Engineer: The target is a colicin immunity protein from Pseudomonadota, possibly a single domain of it: MKFDLQRRYESADDFFALEGSIVMKLSAGAAIEICERAAEQGLVVSRVEGGIWHFPGFEARLDCIWDGADPPVDSTAANQNNLAAADFIRAESNVHDVFVVTAPHMTGW

The starting design is a 77-residue minibinder: SVIDELKEIYSNIDNSDEETLDIFTEELYAIYINGVAKKSKKAAKLIAEAHGVMGKDKEKLKEILKELVDEMIRVLQ

Here is the predicted structure of the unmutated complex.
Amino acid sequence: MKFDLQRRYESADDFFALEGSIVMKLSAGAAIEICERAAEQGLVVSRVEGGIWHFPGFEARLDCIWDGADPPVDSTAANQNNLAAADFIRAESNVHDVFVVTAPHMTGW
Amino acid sequence: SVIDELKEIYSNIDNSDEETLDIFTEELYAIYINGVAKKSKKAAKLIAEAHGVMGKDKEKLKEILKELVDEMIRVLQ
């Protein structure tokens, strides 16, 4: 495991550098920035799950789930999709303070 | 294999202490989010239920985790 499962990460750069698409727990600010930058990194956001952060754990919430496009998608479709994910997180951030972002390569590899 | 990993976790649930069950919950969440989440609302509900009873009801957590493993094997096979 390249990152700490009991940590809520505050940096989009950590997500990209550590390949956090698996289960990296993210602050709302980091998650929004990740979604906004994901297409330039070759990624499409396929799912966002959010919840309540209870250090050192995470309470996943069924009312905070967003499903996006699955690869393969072109870069224009990926960017539109990813900005919608960012909008979802922004809207949810008043209630939910932790997010998990699944972002495979837009080509499907 | 992911199926083998799921079976290994299943076989250890009943004899695990609370700390180990919490680790299993996070390991199962990782499998869930990587291949099951978009295919099974039941698995999503079971993960949320597991998080809801962690630290409160060890025996209920065992029941939930076994059901979660069964569902994820069903989806991934």
């Amino acid at each position: 495991m390249k990152f700490d499962l009991q940590r809520r990460y505050e940096s989009a750069d950590d997500f990209f550098a550590l390949e956090g698409s698996i289960v990296m727990k993210l602050s709302a600010g980091a998650a929004i920035e990740i979604c906004e930058r994901a297409a330039e990194q070759g990624l499409v956001v396929s799912r966002v799950e959010g919840g309540i952060w209870h250090f050192p754990g995470f309470e996943a919430r069924l009312d905070c789930i967003w499903d996006g496009a699955d690869p393969p998608v072109d870069s224009t479709a990926a960017n539109q999709n990813n900005l919608a994910a960012a909008d979802f997180i922004r809207a949810e951030s008043n209630v939910h303070d932790v997010f998990v972002v699944t972002a495979p390569h837009m080509t499907g590899w | 294999s992911v199926i083998d990993e799921l079976k290994e976790i299943y076989s250890n649930i009943d004899n695990s202490d609370e700390e180990t069950l919490d680790i299993f919950t996070e390991e199962l969440y990782a499998i869930y989010i990587n291949g099951v989440a978009k295919k099974s609302k039941k698995a999503a509900k079971l993960i949320a239920e597991a998080h809801g009873v962690m630290g409160k009801d060890k025996e209920k957590l065992k029941e939930i985790l076994k059901e979660l493993v069964d569902e994820m094997i069903r989806v991934l096979q």

Analyst: All structures and binding effects here are computed, and only experiments could confirm them.

Engineer: What happens with K38→R/K45→Y in the binder?

Analyst: The candidate scores below the starting design, which remains the parent. In the parent, loop residue K38 hydrogen bonds to the backbone of the target's S46 and G68, rests against its D67 and forms a salt bridge with its D70. K45, on helix 3, lies against the target's L62. The candidate cannot be placed reliably, so its contacts are unknown. Arginine's broad tip may not fit where lysine's does, but either mutation could be responsible.

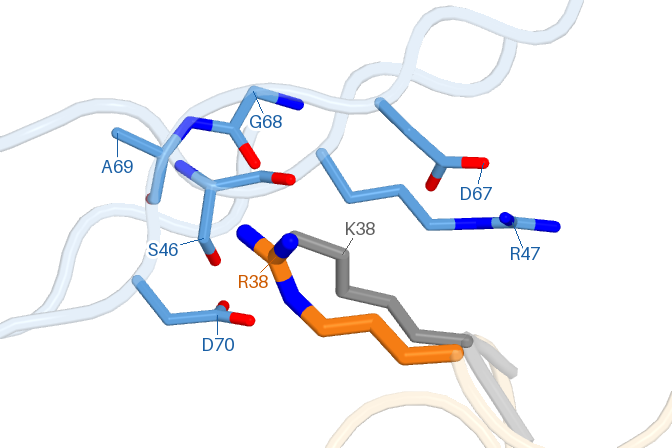
K38→R laid onto the parent's pose near the target's S46, G68 and D70, with the old side chain gray, the new one orange and target residues blue. Dashes in these pictures mark polar contacts in a single prediction; a bond that most other predictions lack is treated as absent in the text.

Engineer: How does E26→M, on helix 2, fare?

Analyst: Predicted binding is weaker, and the parent stays. E26 leans on the target's L5 and makes a salt bridge with its K25. Methionine could suit the leucine but has no charge to offer the lysine. That is a plausible cause, though the candidate's pose is too uncertain to check.

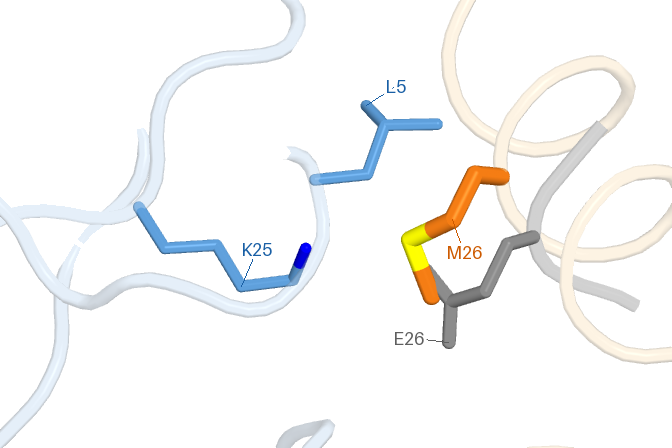
E26→M beside the target's L5 and K25.

Engineer: What about N34→H, on the same helix?

Analyst: It is predicted to boost binding, and the candidate becomes the parent. N34 only grazes the target's I22, whereas H34 settles against it. The ring probably covers that nonpolar side chain better than a small amide does. The gain comes even though the binder's Y29 loses contact with the target's V23.

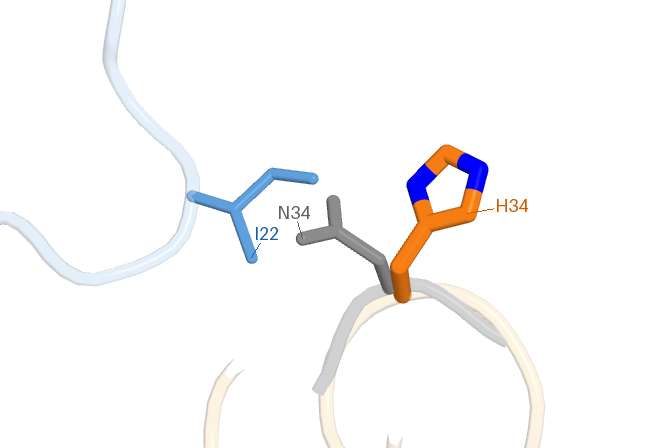
N34→H next to the target's I22.

Engineer: And Y32→E/A37→E?

Analyst: That pair scores far below the parent and is dropped. Y32, on helix 2, hydrogen bonds to the target's R47 and E49 and lies against E49. A37, in the following loop, touches R47 and hydrogen bonds to it through the backbone. Glutamates might seem good partners for an arginine, but they also bring negative charge toward E49, and the ring is gone. No dependable pose emerges, and this candidate cannot separate the two mutations.

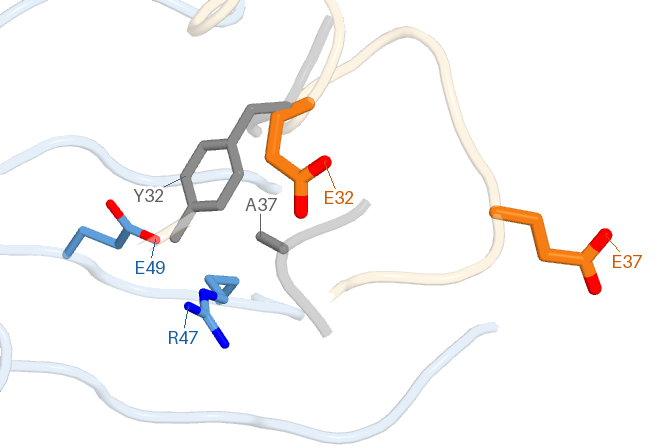
Y32→E/A37→E laid onto the parent's pose, with the target's R47 and E49.

Engineer: What does Y32→D do alone?

Analyst: Predicted binding is much weaker, so the tyrosine stays. The model cannot settle on a placement for this candidate either. Aspartate is probably too short to reproduce the hydrogen bonds to the target's R47 and E49, and it has no broad face to lay against E49, whose charge it shares.

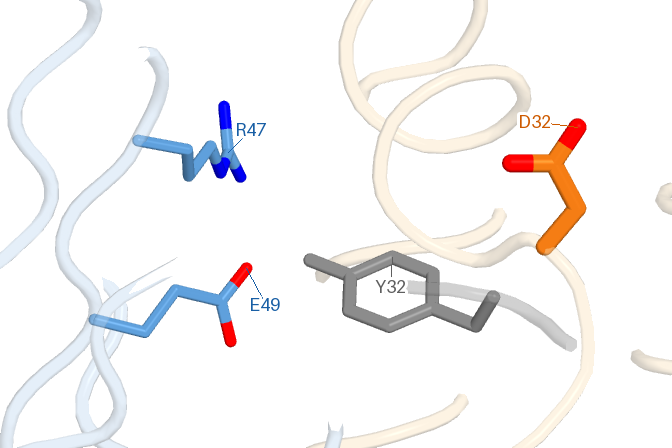
Y32→D laid onto the parent's pose by the target's R47 and E49.

Engineer: How about M54→R, in the loop after helix 3?

Analyst: This one scores far above the parent and replaces it. M54 has no lasting contact with the target, while R54 hydrogen bonds to the backbone of the target's F58, on a strand. Arginine combines long reach with a tip rich in hydrogen bond donors, so it may anchor the loop in a way methionine cannot. Elsewhere, the binder's Y29 regains the target's V23, and its I33 loses the target's I22.

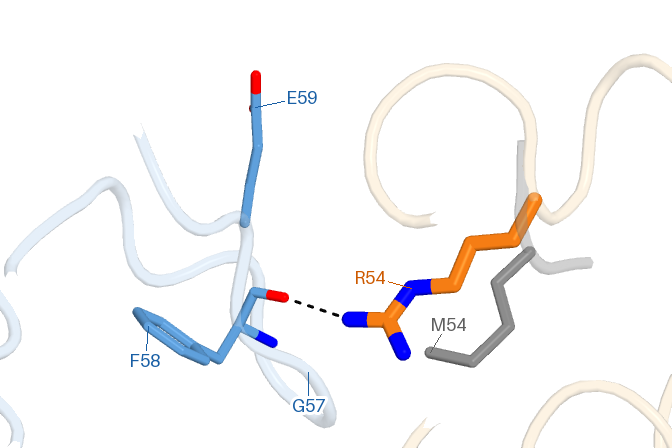
M54→R alongside the target's G57, F58 and E59.

Engineer: What is the effect of K45→M?

Analyst: The mutation is predicted to diminish binding and is not kept. K45 lies against the target's L62, but M45 hardly reaches it, and the binder's K38 also loses contact with the target's R47. Lysine's long carbon stem seems to serve as packing surface already, and a more hydrophobic residue need not pack better.

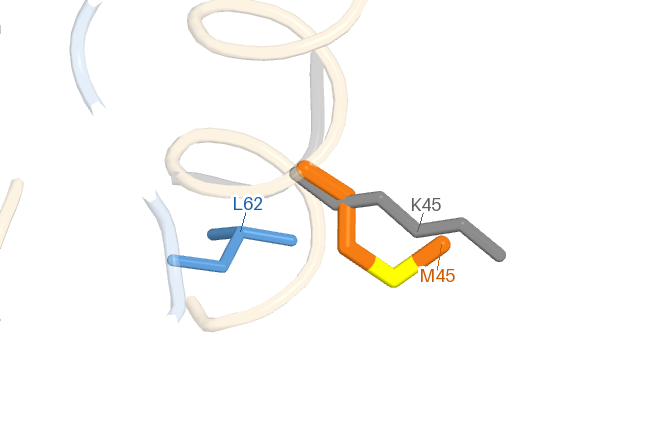
K45→M near the target's L62.

Engineer: What comes of H34→I/R54→Y?

Analyst: The candidate scores well below the parent, a large drop, and is discarded. In this parent H34 rests on the target's V23, and R54 bonds to the backbone of its F58. With both replaced, there is no trustworthy pose to inspect. Each mutation removes a residue that earlier improved the predictions, and their shares of the loss are unknown.

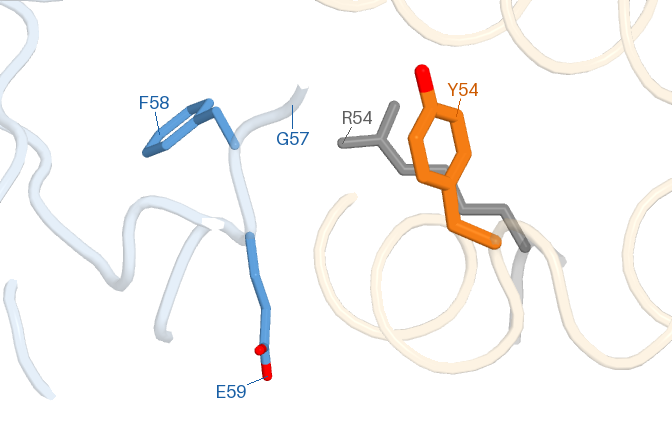
R54→Y laid onto the parent's pose, with the target's G57, F58 and E59.

Engineer: And R54→N?

Analyst: Predicted binding is far weaker, so R54 remains. Its hydrogen bond to the target's F58 backbone disappears, and N54 finds no consistent partner. Asparagine can donate hydrogen bonds too, but it is probably too short to do so from this loop.

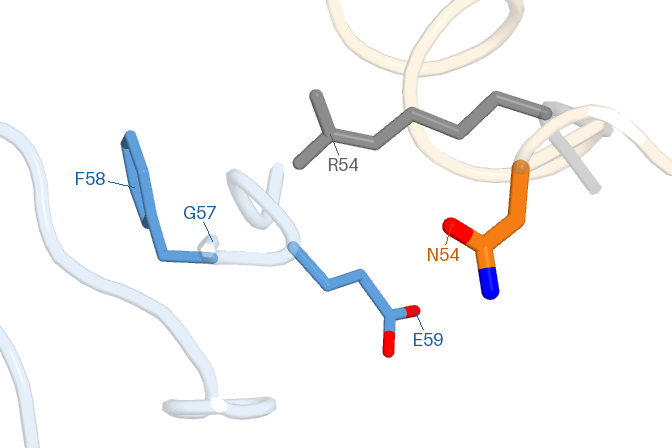
R54→N by the target's G57, F58 and E59.

Engineer: What does G52→K, on helix 3, give?

Analyst: It scores above the parent and is carried forward. G52 makes no regular contact with the target, and K52 just brushes the target's E59. So light a touch explains little. Attraction between the opposite charges may help, as may replacing glycine with a residue that favors a helix.

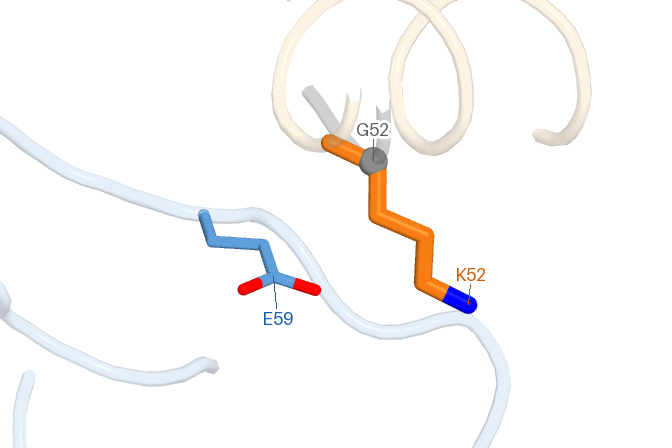
G52→K near the target's E59.

Engineer: How does Y32→Q compare?

Analyst: It is predicted to diminish binding sharply, and the parent is unchanged. Glutamine is neutral and can form hydrogen bonds, yet no reliable pose replaces the one in which Y32 engages the target's R47 and E49. Charge repulsion therefore cannot be the whole story at this position. The ring's size and rigidity, which hold the hydroxyl in place, probably matter.

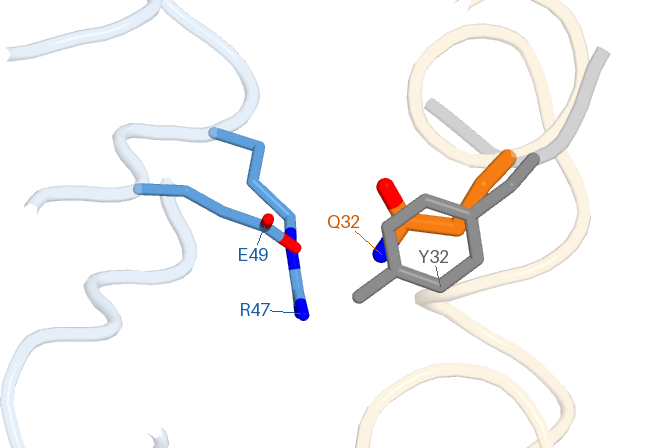
Y32→Q laid onto the parent's pose, with the target's R47 and E49.

Engineer: What about R54→Y by itself?

Analyst: The candidate scores far below the parent and is set aside. Y54 does keep a hydrogen bond to the target's F58 backbone, but the binder's H51 loses its own bond to that same backbone. The stiff ring may satisfy one bond at its neighbor's expense, and arginine's positive charge is gone too. A hydrogen bond from position 54 is evidently not enough.

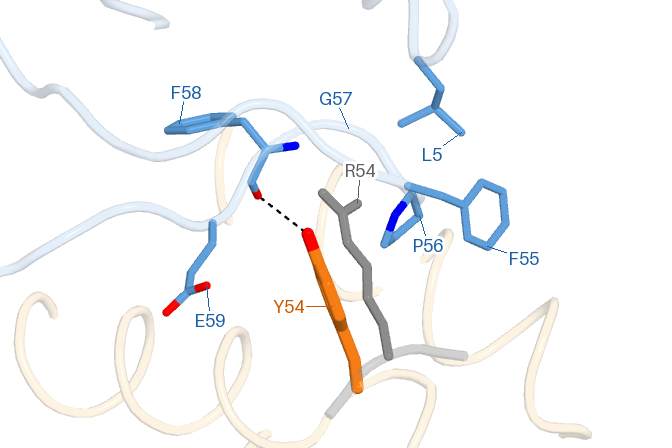
R54→Y among the target's L5, P56, F58 and E59.

Engineer: And Y32→E by itself?

Analyst: Predicted binding is much weaker, and Y32 is retained. The pose is again uncertain, with no sign that glutamate can take over the bonds to the target's R47 and E49. This mutation causes a large loss without A37→E, whose own effect remains unknown. Aspartate, glutamine and glutamate all lack the ring, which is the likeliest common cause.

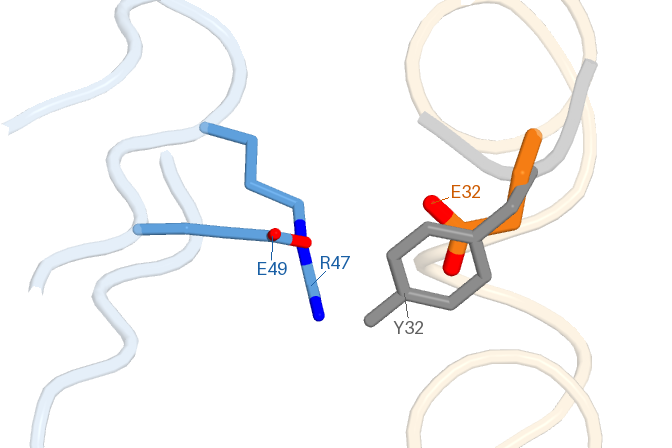
Y32→E beside the target's R47 and E49.

Engineer: What happens with D22→L/A48→S?

Analyst: Together they are predicted to boost binding, making this candidate the parent. On helix 2, D22 only skims the target's K2 and L5, while L22 nestles against its L5 and P56, nonpolar partners that suit leucine. On helix 3, S48 keeps alanine's contact with the target's L62 and adds a hydrogen bond to its A60 backbone. The binder's I33, K52 and R54 also gain packing against the target's V23, E59 and P56 respectively, while its Y29 loses the target's F58. Both mutations look useful, but neither can be credited alone.

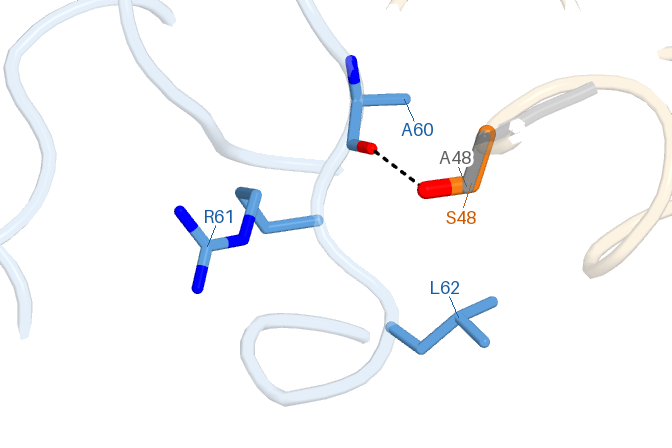
A48→S with the target's A60, R61 and L62.

Engineer: What does the binder's D70→E, on helix 4, change?

Analyst: It scores about level with the parent, which stays. Neither side chain makes a persistent contact with the target. Lengthening an acid away from the interface, with the charge preserved, would be expected to matter little.

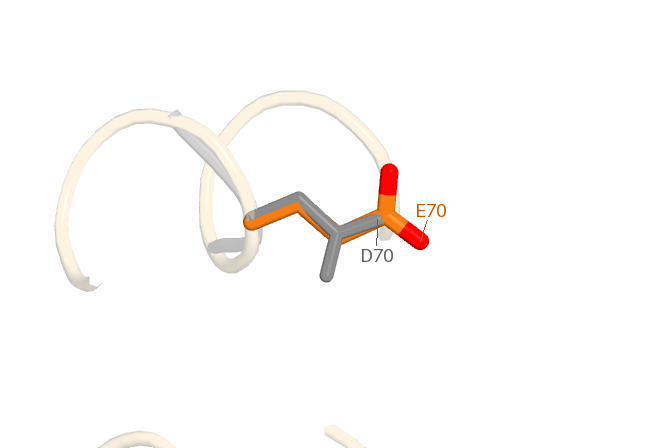
D70→E in the binder, with no target residue close enough to draw.

Engineer: How does R54→I turn out?

Analyst: Predicted binding is weaker, and the arginine is kept. R54 lies against the target's P56 and bonds to its F58 backbone, whereas I54 holds on to neither. The binder's K52 loses its packing with the target's E59, and its E26 trades the target's Q6 for L5. The binder's Y29 regains the target's F58, and its A37 recovers a backbone hydrogen bond to R47, but these apparently do not compensate. A short, branched hydrocarbon seems unable to replace arginine's reach and polar tip.

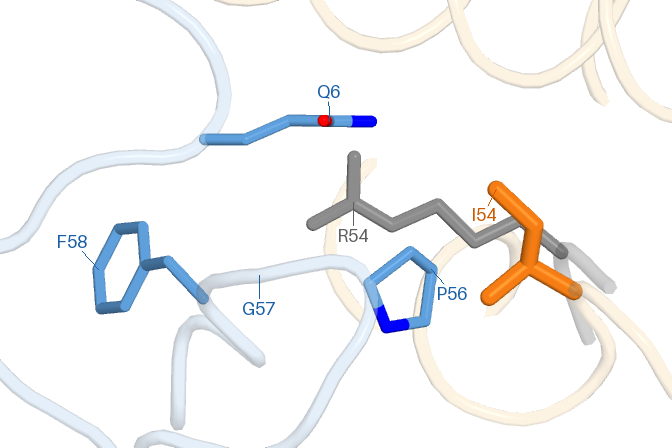
R54→I with the target's Q6, P56, G57 and F58.

Engineer: Which design is best overall?

Analyst: The one carrying D22→L/N34→H/A48→S/G52→K/M54→R, which scores far above the start and has a confidently predicted interface: SVIDELKEIYSNIDNSDEETLLIFTEELYAIYIHGVAKKSKKAAKLISEAHKVRGKDKEKLKEILKELVDEMIRVLQ

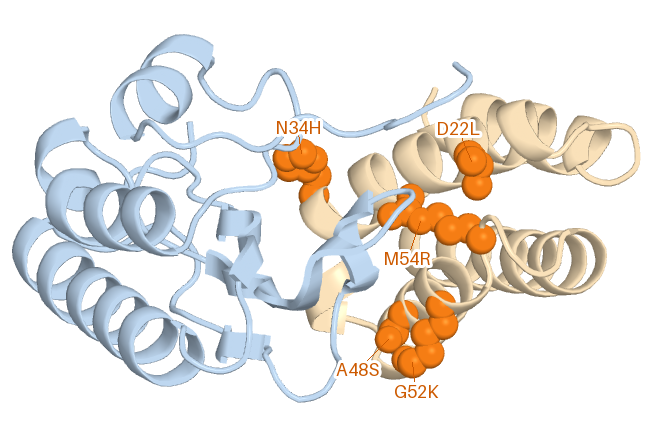
The whole final complex, with the target pale blue, the binder pale orange and the side chains that differ from the start as orange spheres.

Engineer: So what does this target want from a binder?

Analyst: On helix 2, the predictions favor a tyrosine at 32 to bond with the target's R47 and E49, and a glutamate at 26 to pair with its K25. Y29 and I33 cover the target's V23 and contact its E49, though neither is varied here. Histidine is preferred to asparagine at 34. Lysine at 38 links the following loop to the target's backbone and D70, although its only replacement comes in a pair.

From helix 3 and the loop after it, the predictions favor hydrogen bonds to the target's backbone at F58 and A60, supplied by S48, H51 and R54. Arginine beats every alternative tried at 54. K45 provides packing against the target's L62, and K52 ends up in a salt bridge with its E59, though close to its like-charged R61. Leucine at 22, against the target's L5 and P56, is supported only together with serine at 48.

The changes to avoid, by these predictions, are trading the ring at 32 for an acid or amide, putting methionine at 26 or 45, and giving position 54 a short, nonpolar or aromatic side chain.